# Designing a minibinder for a Longispora fulva SPOR domain-containing protein

The target is a SPOR domain-containing protein from Longispora fulva.

Target sequence: MTEIARFWNGRLDDAARAEVFIRRHPNGTFEVQATVAGKNRLVEHLTRQRAEALAAALTAGSGWRRVAPARLSR

Starting binder sequence: GEELLESFELGNIRVSIYTRREGRRTIYNVILRVREKDGSEITIRLFESEKFKPRPTRALLKEILRWAFEVFGVLDDGFEENKEAIKEYLER

This is the structural model for those sequences.
């Protein structure tokens, strides 16, 4: 599984911090995860187009920025 | 491990609620499986925790389903049946 995009809402405090991730699975499906104040929401089995559309909608607000994707291990 | 607490349907969505104990907290994993007309399935997973509660509160379930409602608005314009079923659940 590969993280292909990561977004951050620009907030530093844990209670307001939010992130959105797009990940590709080996079987060619995609997932989008949203993390807000420690709560996780995950949508799986998406096409790339749907994953990108969902992530764009989730990150449309002011302050959101794209950041470097994380690697799972180094 | 995880234990199935309950399962029910809202239109073409199967809602399954799993629970596990993590120390003194109960973790809820709510899974919505959405069958599409072409036979494919979208899965929505939401992870929440509440202390010392055997079941998720109604307010928590409403919050989860409200988020699912917004996701459906982004993913597929043809999900009006799902929106109506979720609204009915939220209203009682």
């Amino acid at each position: 599984m590969t993280e292909i995009a990561r977004f951050w809402n620009g907030r530093l405090d844990d209670a307001a911090r939010a992130e959105v991730f797009i990940r590709r699975h080996p079987n060619g499906t995609f997932e989008v995860q949203a993390t807000v104040a420690g709560k996780n929401r995950l949508v799986e089995h998406l096409t790339r187009q749907r994953a990108e559309a969902l992530a764009a909608a989730l990150t449309a607000g002011s302050g959101w920025r794209r950041v470097a994707p994380a690697r799972l291990s180094r | 491990g995880e234990e199935l607490l309950e399962s029910f349907e809202l239109g073409n969505i199967r809602v399954s609620i799993y629970t596990r104990r993590e120390g003194r907290r109960t973790i809820y994993n709510v899974i919505l499986r959405v069958r599409e007309k072409d036979g494919s399935e979208i899965t929505i997973r939401l992870f929440e925790s509440e202390k010392f509660k055997p079941r998720p509160t109604r307010a928590l379930l409403k919050e989860i389903l409200r988020w699912a409602f917004e996701v459906f608005g982004v993913l597929d314009d043809g999900f009006e049946e799902n929106k109506e079923a979720i609204k009915e659940y939220l209203e009682r």

All structures here are predictions, and every binding outcome is computed from their interfaces rather than measured.

## The binder's first helix and its neighbors

The first variant makes two mutations in the binder's first helix, Trp67→Leu and Val74→Ala. Trp67 rests against the target's Arg41 and Val43, and Val74 against its Leu54 and Ala57. Predicted affinity falls sharply, and the model cannot place the binder reliably. Both side chains shrink, which probably leaves hydrophobic surface uncovered.

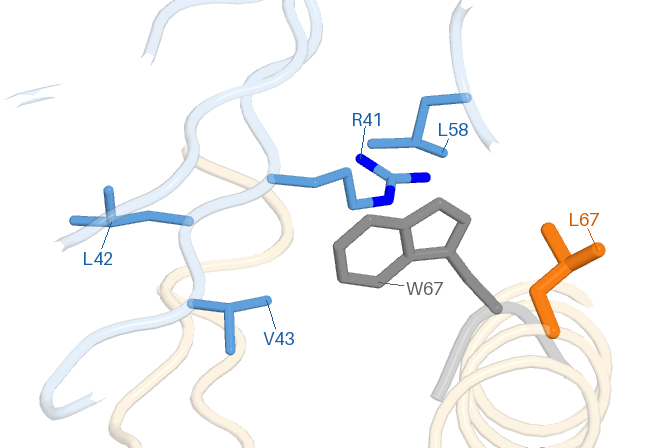
Trp67→Leu, overlaid on the earlier pose near Arg41, Val43 and Leu58, with the old side chain gray, the new one orange and target residues blue. Throughout, dashed lines are the polar contacts of just the one model drawn; some don't hold up in repeat predictions, and the text doesn't count them.

Next come Ile42→Met, Glu63→Gln and Asp76→Leu. Ile42 only grazes the target and Asp76 has no lasting contact, but Glu63 forms salt bridges with the target's Lys39 and Arg41. The set is computed to be strongly unfavorable, with no dependable binding mode. Neutral glutamine cannot form those bridges, which is one plausible cause.

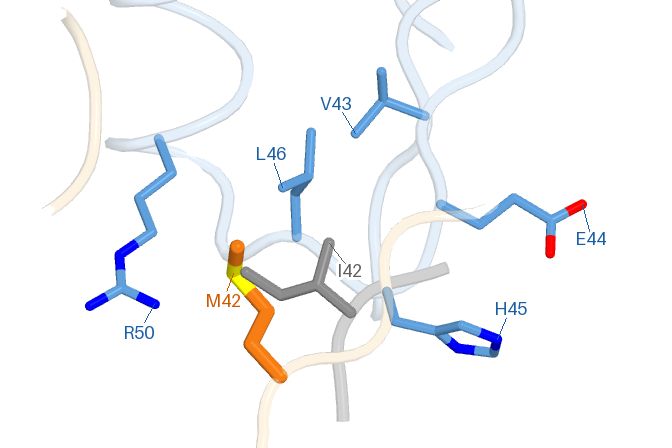
Ile42→Met beside target residues Val43 to Leu46 and Arg50.

Another variant combines Glu41→Leu, Glu48→Arg and Leu75→Glu. Glu41 brushes the target's His45, while Glu48 lies against its Lys39 and pairs with its Arg41. Leu75 contacts the target's Leu46 and Arg50, also hydrogen-bonding to the latter through the backbone. The mutations are predicted to diminish binding greatly, and no clear complex emerges. Arg48 may repel its positive neighbors, and Glu75 puts charge into a greasy contact.

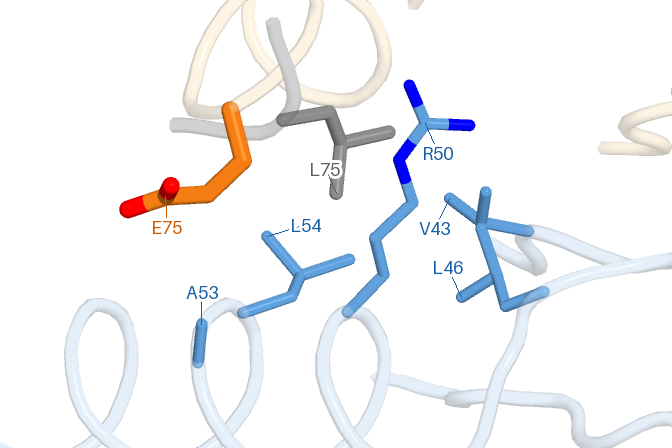
Leu75→Glu, overlaid on the earlier pose near the target's Leu46, Arg50 and Leu54.

Glu63→Gln, Leu75→Gln and Asp76→Asn put amides in place of the salt-bridging glutamate, the leucine beside the target's Leu46, and an uninvolved loop aspartate. Predicted affinity drops steeply, leaving the binder's position uncertain. Losing negative charge and hydrophobic contact could each contribute.

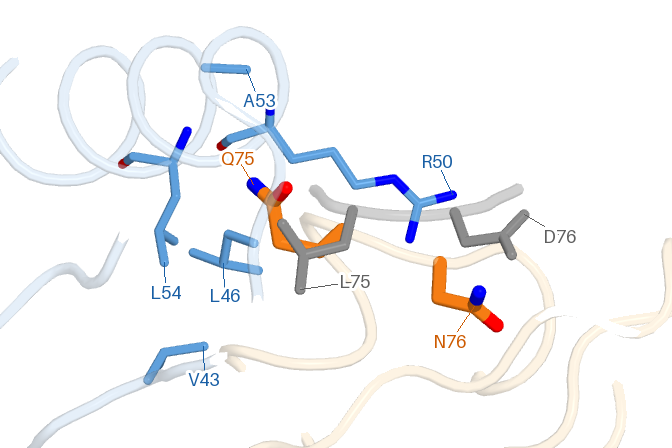
Leu75→Gln and Asp76→Asn near the target's Leu46, Arg50 and Ala53.

## The paired strands and the helix beside them

Thr43, on the binder's fourth strand, pairs backbone to backbone with the target's Glu44 and hydrogen-bonds to its His45. Thr43→Leu is tried with Trp67→Asn and Asp76→Trp. The combination is computed to be highly unfavorable and yields no trustworthy pose. Small, polar asparagine seems a poor cover for the target's Val43, though any of the mutations could be responsible.

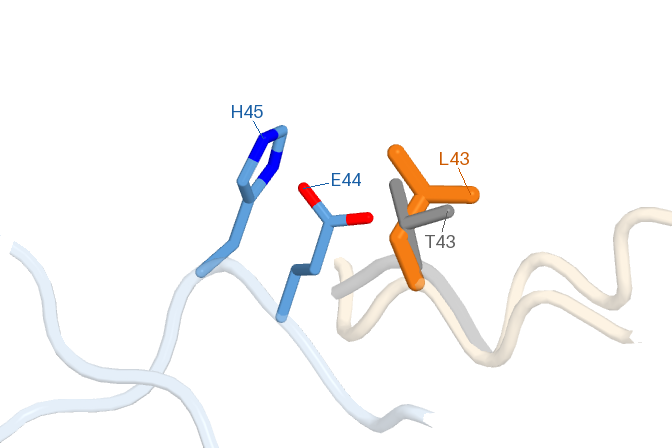
Thr43→Leu beside the target's Glu44 and His45.

Thr43→His, Glu63→Leu and Trp67→Gln alter the binder's contact with His45, its bridges to Lys39 and Arg41, and its ring over Val43. Predicted affinity falls, and the docking is unresolved. The helix gives up both a charge and an aromatic ring next to the target's Arg41, so histidine's own effect is hard to judge.

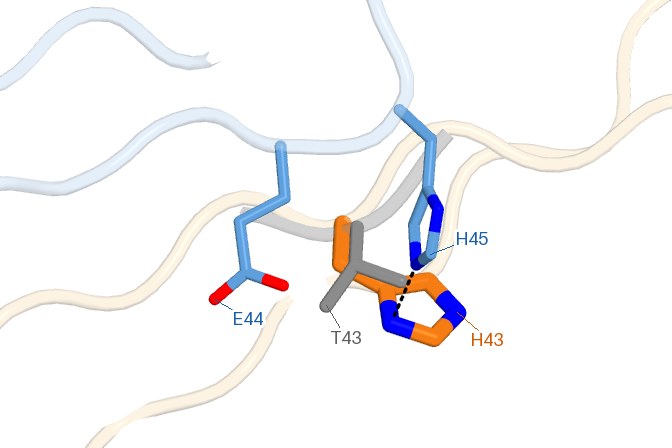
Thr43→His with the target's Glu44 and His45.

The binder's Arg45 pairs with the backbone of the target's Leu42, leans on that side chain and forms a salt bridge with Glu44. Arg45→Leu, together with Trp67→Asp in the helix, is predicted to diminish binding severely. No convincing arrangement is found. Leucine cannot keep the bridge, and aspartate probably suits the target's Val43 badly.

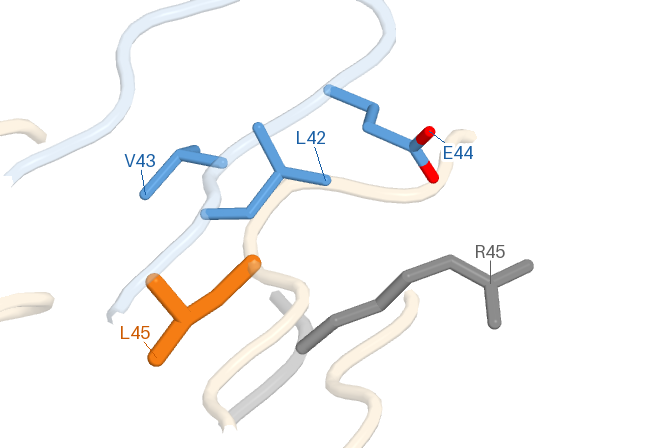
Arg45→Leu, overlaid on the earlier pose by the target's Leu42, Val43 and Glu44.

Ile44→Trp and Trp67→Gln replace two binder residues that both touch the target's Val43. Predicted affinity falls a long way, and the partners have no reliable fit. Tryptophan may crowd the strand while glutamine takes hydrophobic cover from the helix.

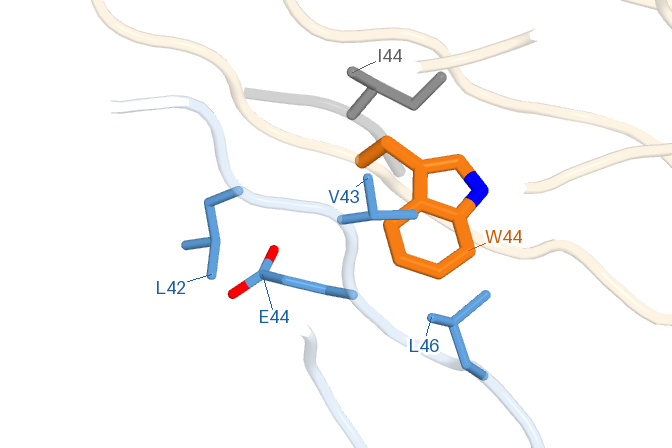
Ile44→Trp, overlaid on the earlier pose near target residues Leu42 to Glu44 and Leu46.

Arg45→Val and Trp67→Phe change the binder's partner for Glu44 and its ring against Arg41 and Val43. The pair is computed to be unfavorable, and the pose is in doubt. Phenylalanine preserves aromatic character, whereas valine loses both reach and charge, making position 45 the likelier culprit.

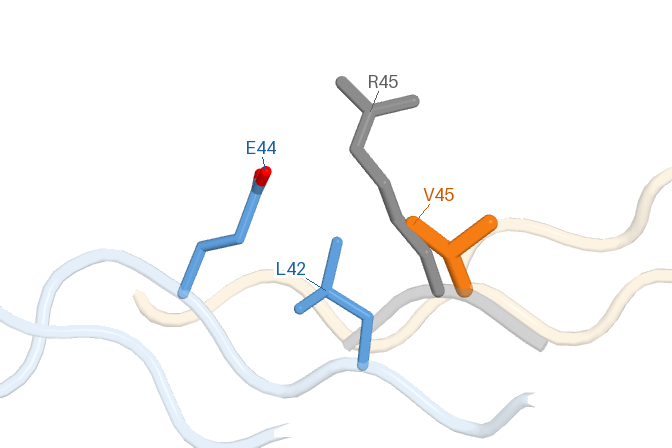
Arg45→Val next to the target's Leu42 and Glu44.

Thr43→Ile and Ile44→Thr swap the binder side chains that meet the target's His45 and Val43. The exchange is predicted to diminish binding, with no well-defined complex. Both residues suit a strand, so the trouble may be the hydroxyl's move to a hydrophobic neighbor.

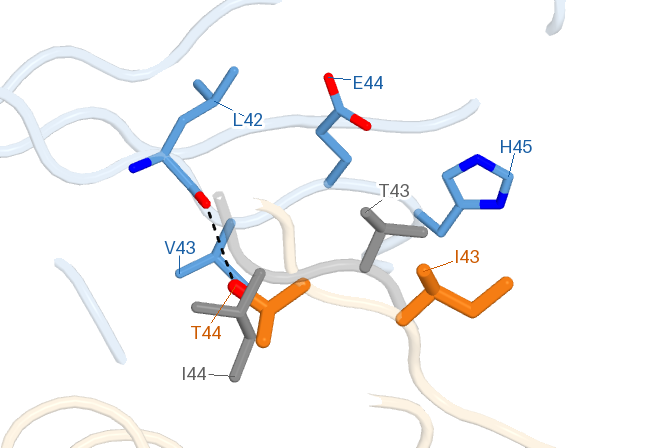
Thr43→Ile and Ile44→Thr along target residues Leu42 to His45.

Thr43→Tyr and Trp67→Phe revisit the hydrogen bond to the target's His45 and the ring over its Arg41 and Val43. Predicted affinity rises sharply, and this variant replaces the starting binder as the best design so far.

Tyr43 keeps the backbone pairing with Glu44 and now lies against His45, while Phe67 retains tryptophan's partners. The binder's Glu41 gains a backbone hydrogen bond to His45, and its Phe79 meets the target's Arg50. In exchange, Glu48 loses its salt bridge, Leu75 loses its hydrogen bond, and the binder's Arg55 approaches the like-charged Lys39. Tyrosine's broad contact and a snugger phenylalanine could both help, but neither is tested alone.

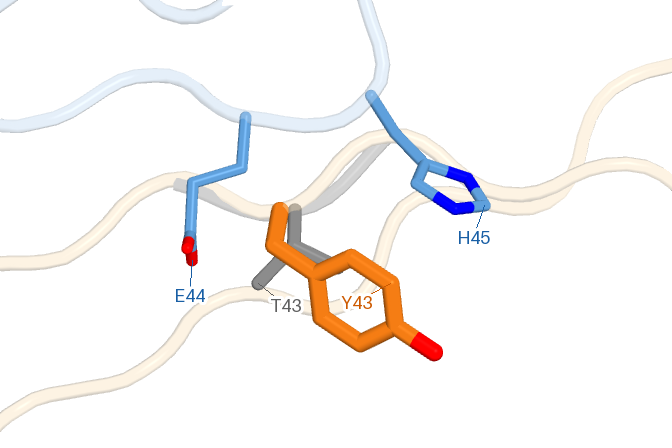
Thr43→Tyr alongside the target's Glu44 and His45.

On this new background, Ile42 contacts the target's Leu46 and Ile44 still meets its Val43. Ile42→Val with Ile44→Thr is computed to be very unfavorable, and the binder has no assured placement. Trimming both side chains presumably thins the hydrophobic layer beside the paired strands.

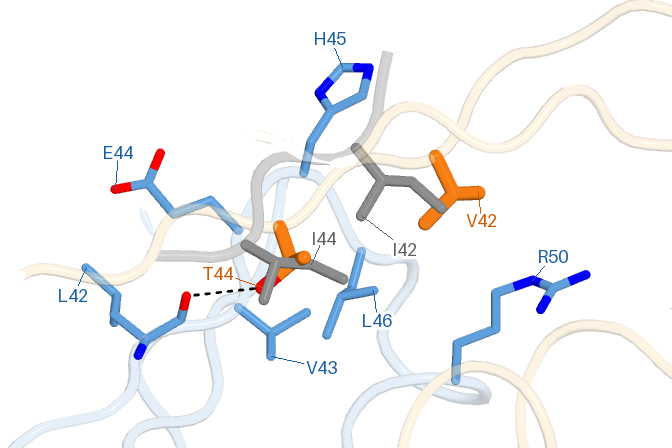
Ile42→Val and Ile44→Thr facing target residues Leu42 to Leu46 and Arg50.

Leu46→Asn, Phe67→Glu and Glu70→Asp come next. The binder's Leu46 and Phe67 both flank the target's Arg41, with Phe67 also covering Val43, while Glu70 just reaches Leu58. Predicted affinity plunges, and no credible pose remains. Arginine's stem is nonpolar despite its charged tip, so it may prefer these hydrophobic neighbors to polar ones.

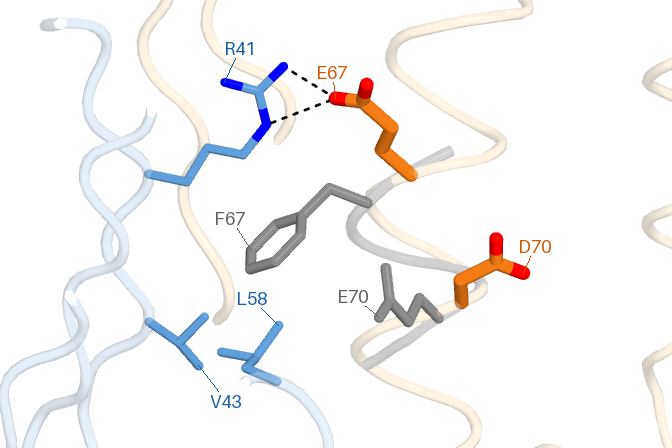
Phe67→Glu and Glu70→Asp near the target's Arg41, Val43 and Leu58.

Tyr43→Thr and Phe67→Trp restore the original residues facing His45 and Val43, while Glu48→Arg reverses a charge beside the target's Lys39. This is predicted to diminish binding greatly, and the complex becomes indeterminate. Undoing the earlier gain could explain much of the drop, and repulsion from Lys39 and Arg41 may add to it.

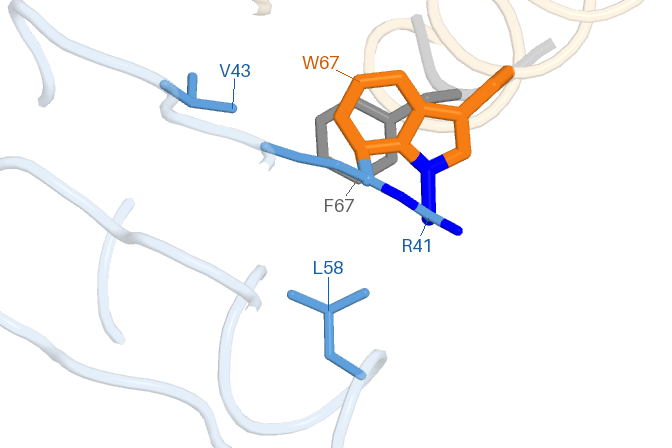
Phe67→Trp by the target's Arg41, Val43 and Leu58.

Ile44→Thr, at the contact with the target's Val43, is now paired with Glu91→Ala, which has no regular target partner. Predicted affinity falls heavily, with no secure docking. Making position 44 polar is the probable cause, although an indirect effect on the binder's second helix is possible.

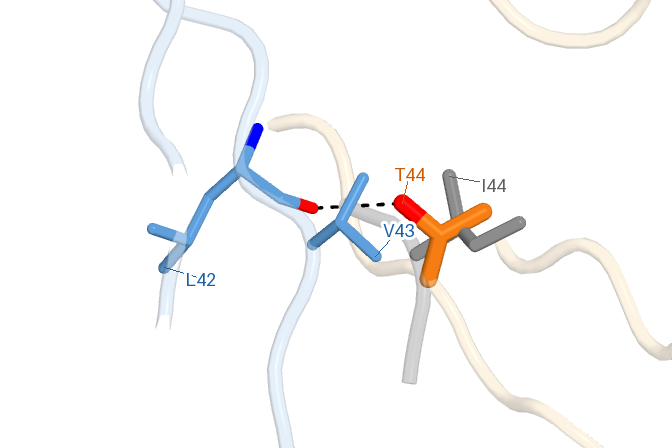
Ile44→Thr beside the target's Leu42 and Val43.

## The ends of the interface and the strand between

The binder's Glu36 forms a salt bridge with the target's Arg50, and its Tyr43 lies against His45. Glu36→Arg with Tyr43→Val is computed to be deeply unfavorable, and the model settles on no reliable pose. One mutation turns attraction into likely repulsion, and the other removes a broad ring contact.

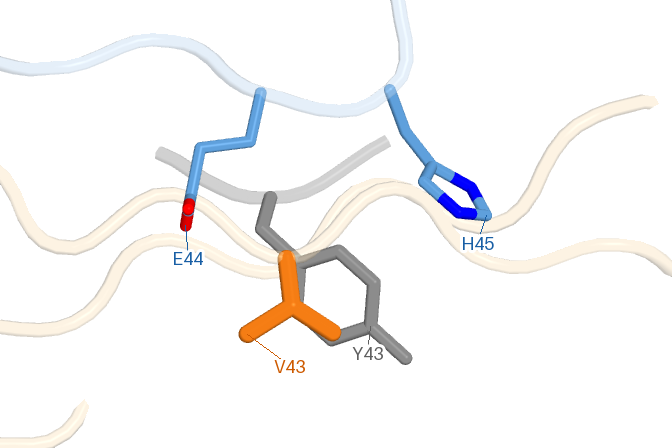
Tyr43→Val, overlaid on the earlier pose at the target's Glu44 and His45.

Phe47→Asn, Glu50→Arg and Glu70→Arg are tried together. Phe47 pairs with the backbone of the target's Asn40 and touches both Asn40 and Leu42. Glu50 has no lasting contact, and Glu70 skims the target's Leu58. The trio is predicted to boost binding and becomes the best design so far.

Asn47 keeps the backbone pairing without the ring's contacts, and the binder's new Arg50 stays uninvolved. Arg70 lies along the target's Leu58 and hydrogen-bonds to the backbone of Ala57. Its long stem and polar tip offer a plausible explanation, though its share is not isolated.

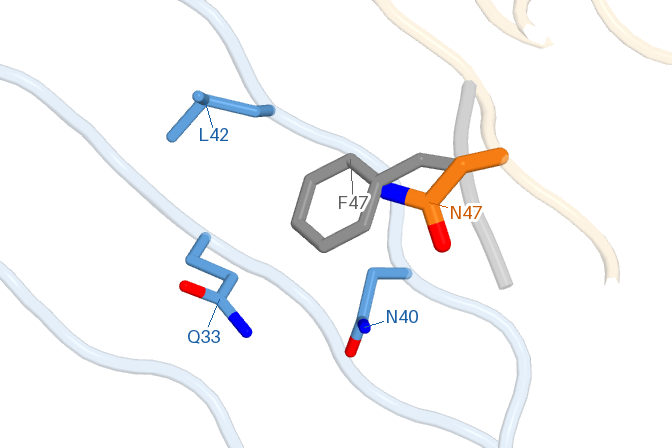
Phe47→Asn near the target's Gln33, Asn40 and Leu42.

From there, a variant carries Leu32→Asn, Ile44→Thr and Arg45→Val. Leu32 does not engage the target, whereas Ile44 meets its Val43 and Arg45 holds its Leu42 and Glu44. Predicted affinity falls sharply.

The binder shifts, with Asn32 still uninvolved and Thr44 and Val45 making only glancing contact. Its Asn47 now pairs with the backbone of the target's Leu42, suggesting that the strands have slipped. Its Leu46 and Glu48 pick up contacts with Val43 and Arg41, but the Glu36 salt bridge, Glu41 hydrogen bond and Ile42 contact disappear.

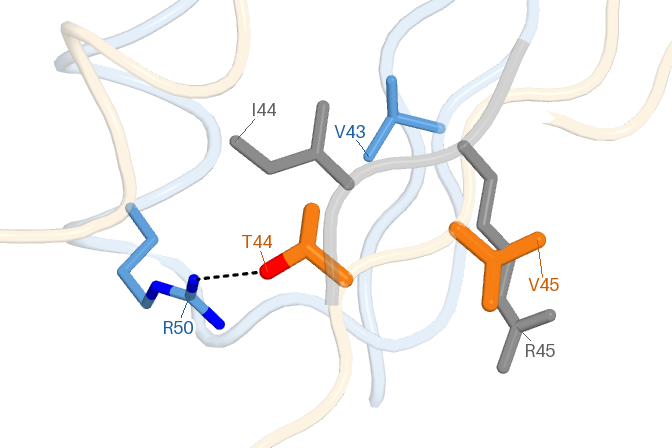
Arg45→Val and Ile44→Thr near the target's Val43 and Arg50, with the old binder overlaid on the new pose.

Ser40→Ile changes a binder residue with no persistent contact, while Arg45→Val again replaces the partner of the target's Leu42 and Glu44. The result is computed to be strongly unfavorable. Ile40 finds no partner, and Val45 loses both the salt bridge and the backbone pairing. The binder's Glu41, Ile42 and Asn47 also lose interactions, suggesting that Arg45 helps hold the whole strand in place.

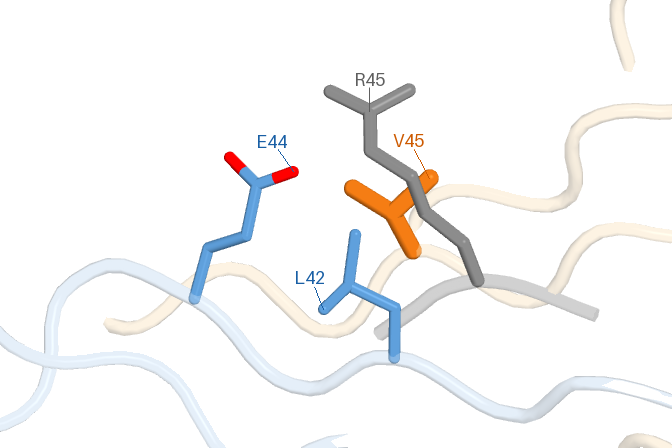
Arg45→Val opposite the target's Leu42 and Glu44.

## The complete interface

The best design overall carries Thr43→Tyr, Phe47→Asn, Glu50→Arg, Trp67→Phe and Glu70→Arg. Its predicted affinity is far above that of the starting binder, and its interface is modelled with confidence.

Final binder sequence: GEELLESFELGNIRVSIYTRREGRRTIYNVILRVREKDGSEIYIRLNESRKFKPRPTRALLKEILRFAFRVFGVLDDGFEENKEAIKEYLER

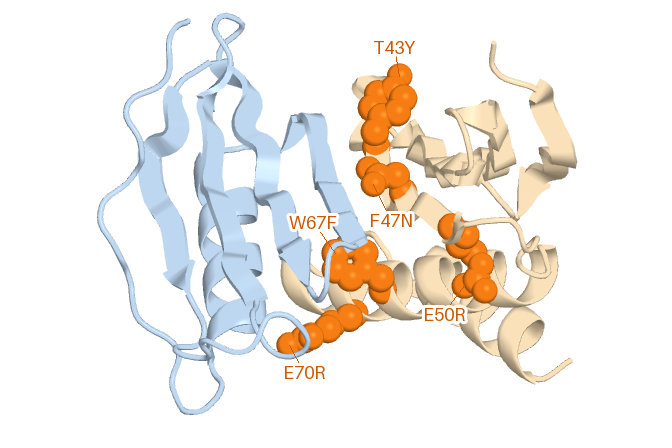
The whole final complex, with the target pale blue, the binder pale orange and the side chains that differ from the start as orange spheres.

The predictions favor a binder strand whose positions 43, 45 and 47 pair with the backbone of the target's Glu44, Leu42 and Asn40. Tyrosine suits position 43 beside His45, and arginine suits 45 opposite Glu44. Position 47 can keep its pairing without a ring.

They also favor a continuous hydrophobic surface. The binder's Ile42, Ile44, Leu46, Phe67, Val71, Val74, Leu75 and Phe79 together cover the target's Arg41, Val43, Leu46 and the helix face from Arg50 to Ala57. The binder's Arg70 extends that surface to Leu58.

Around the rim, the favored design places acids against the target's positive charges: Glu63 bridges to Lys39 and Arg41, Glu48 lies by Lys39, and Glu36 and Asp76 bridge to Arg50. Since mutations always came in groups, individual preferences remain inferences. The predictions argue against polar residues at binder positions 44, 67 and 75, short hydrophobic replacements for Arg45, and neutralizing Glu63 or reversing the charges at 36 and 48.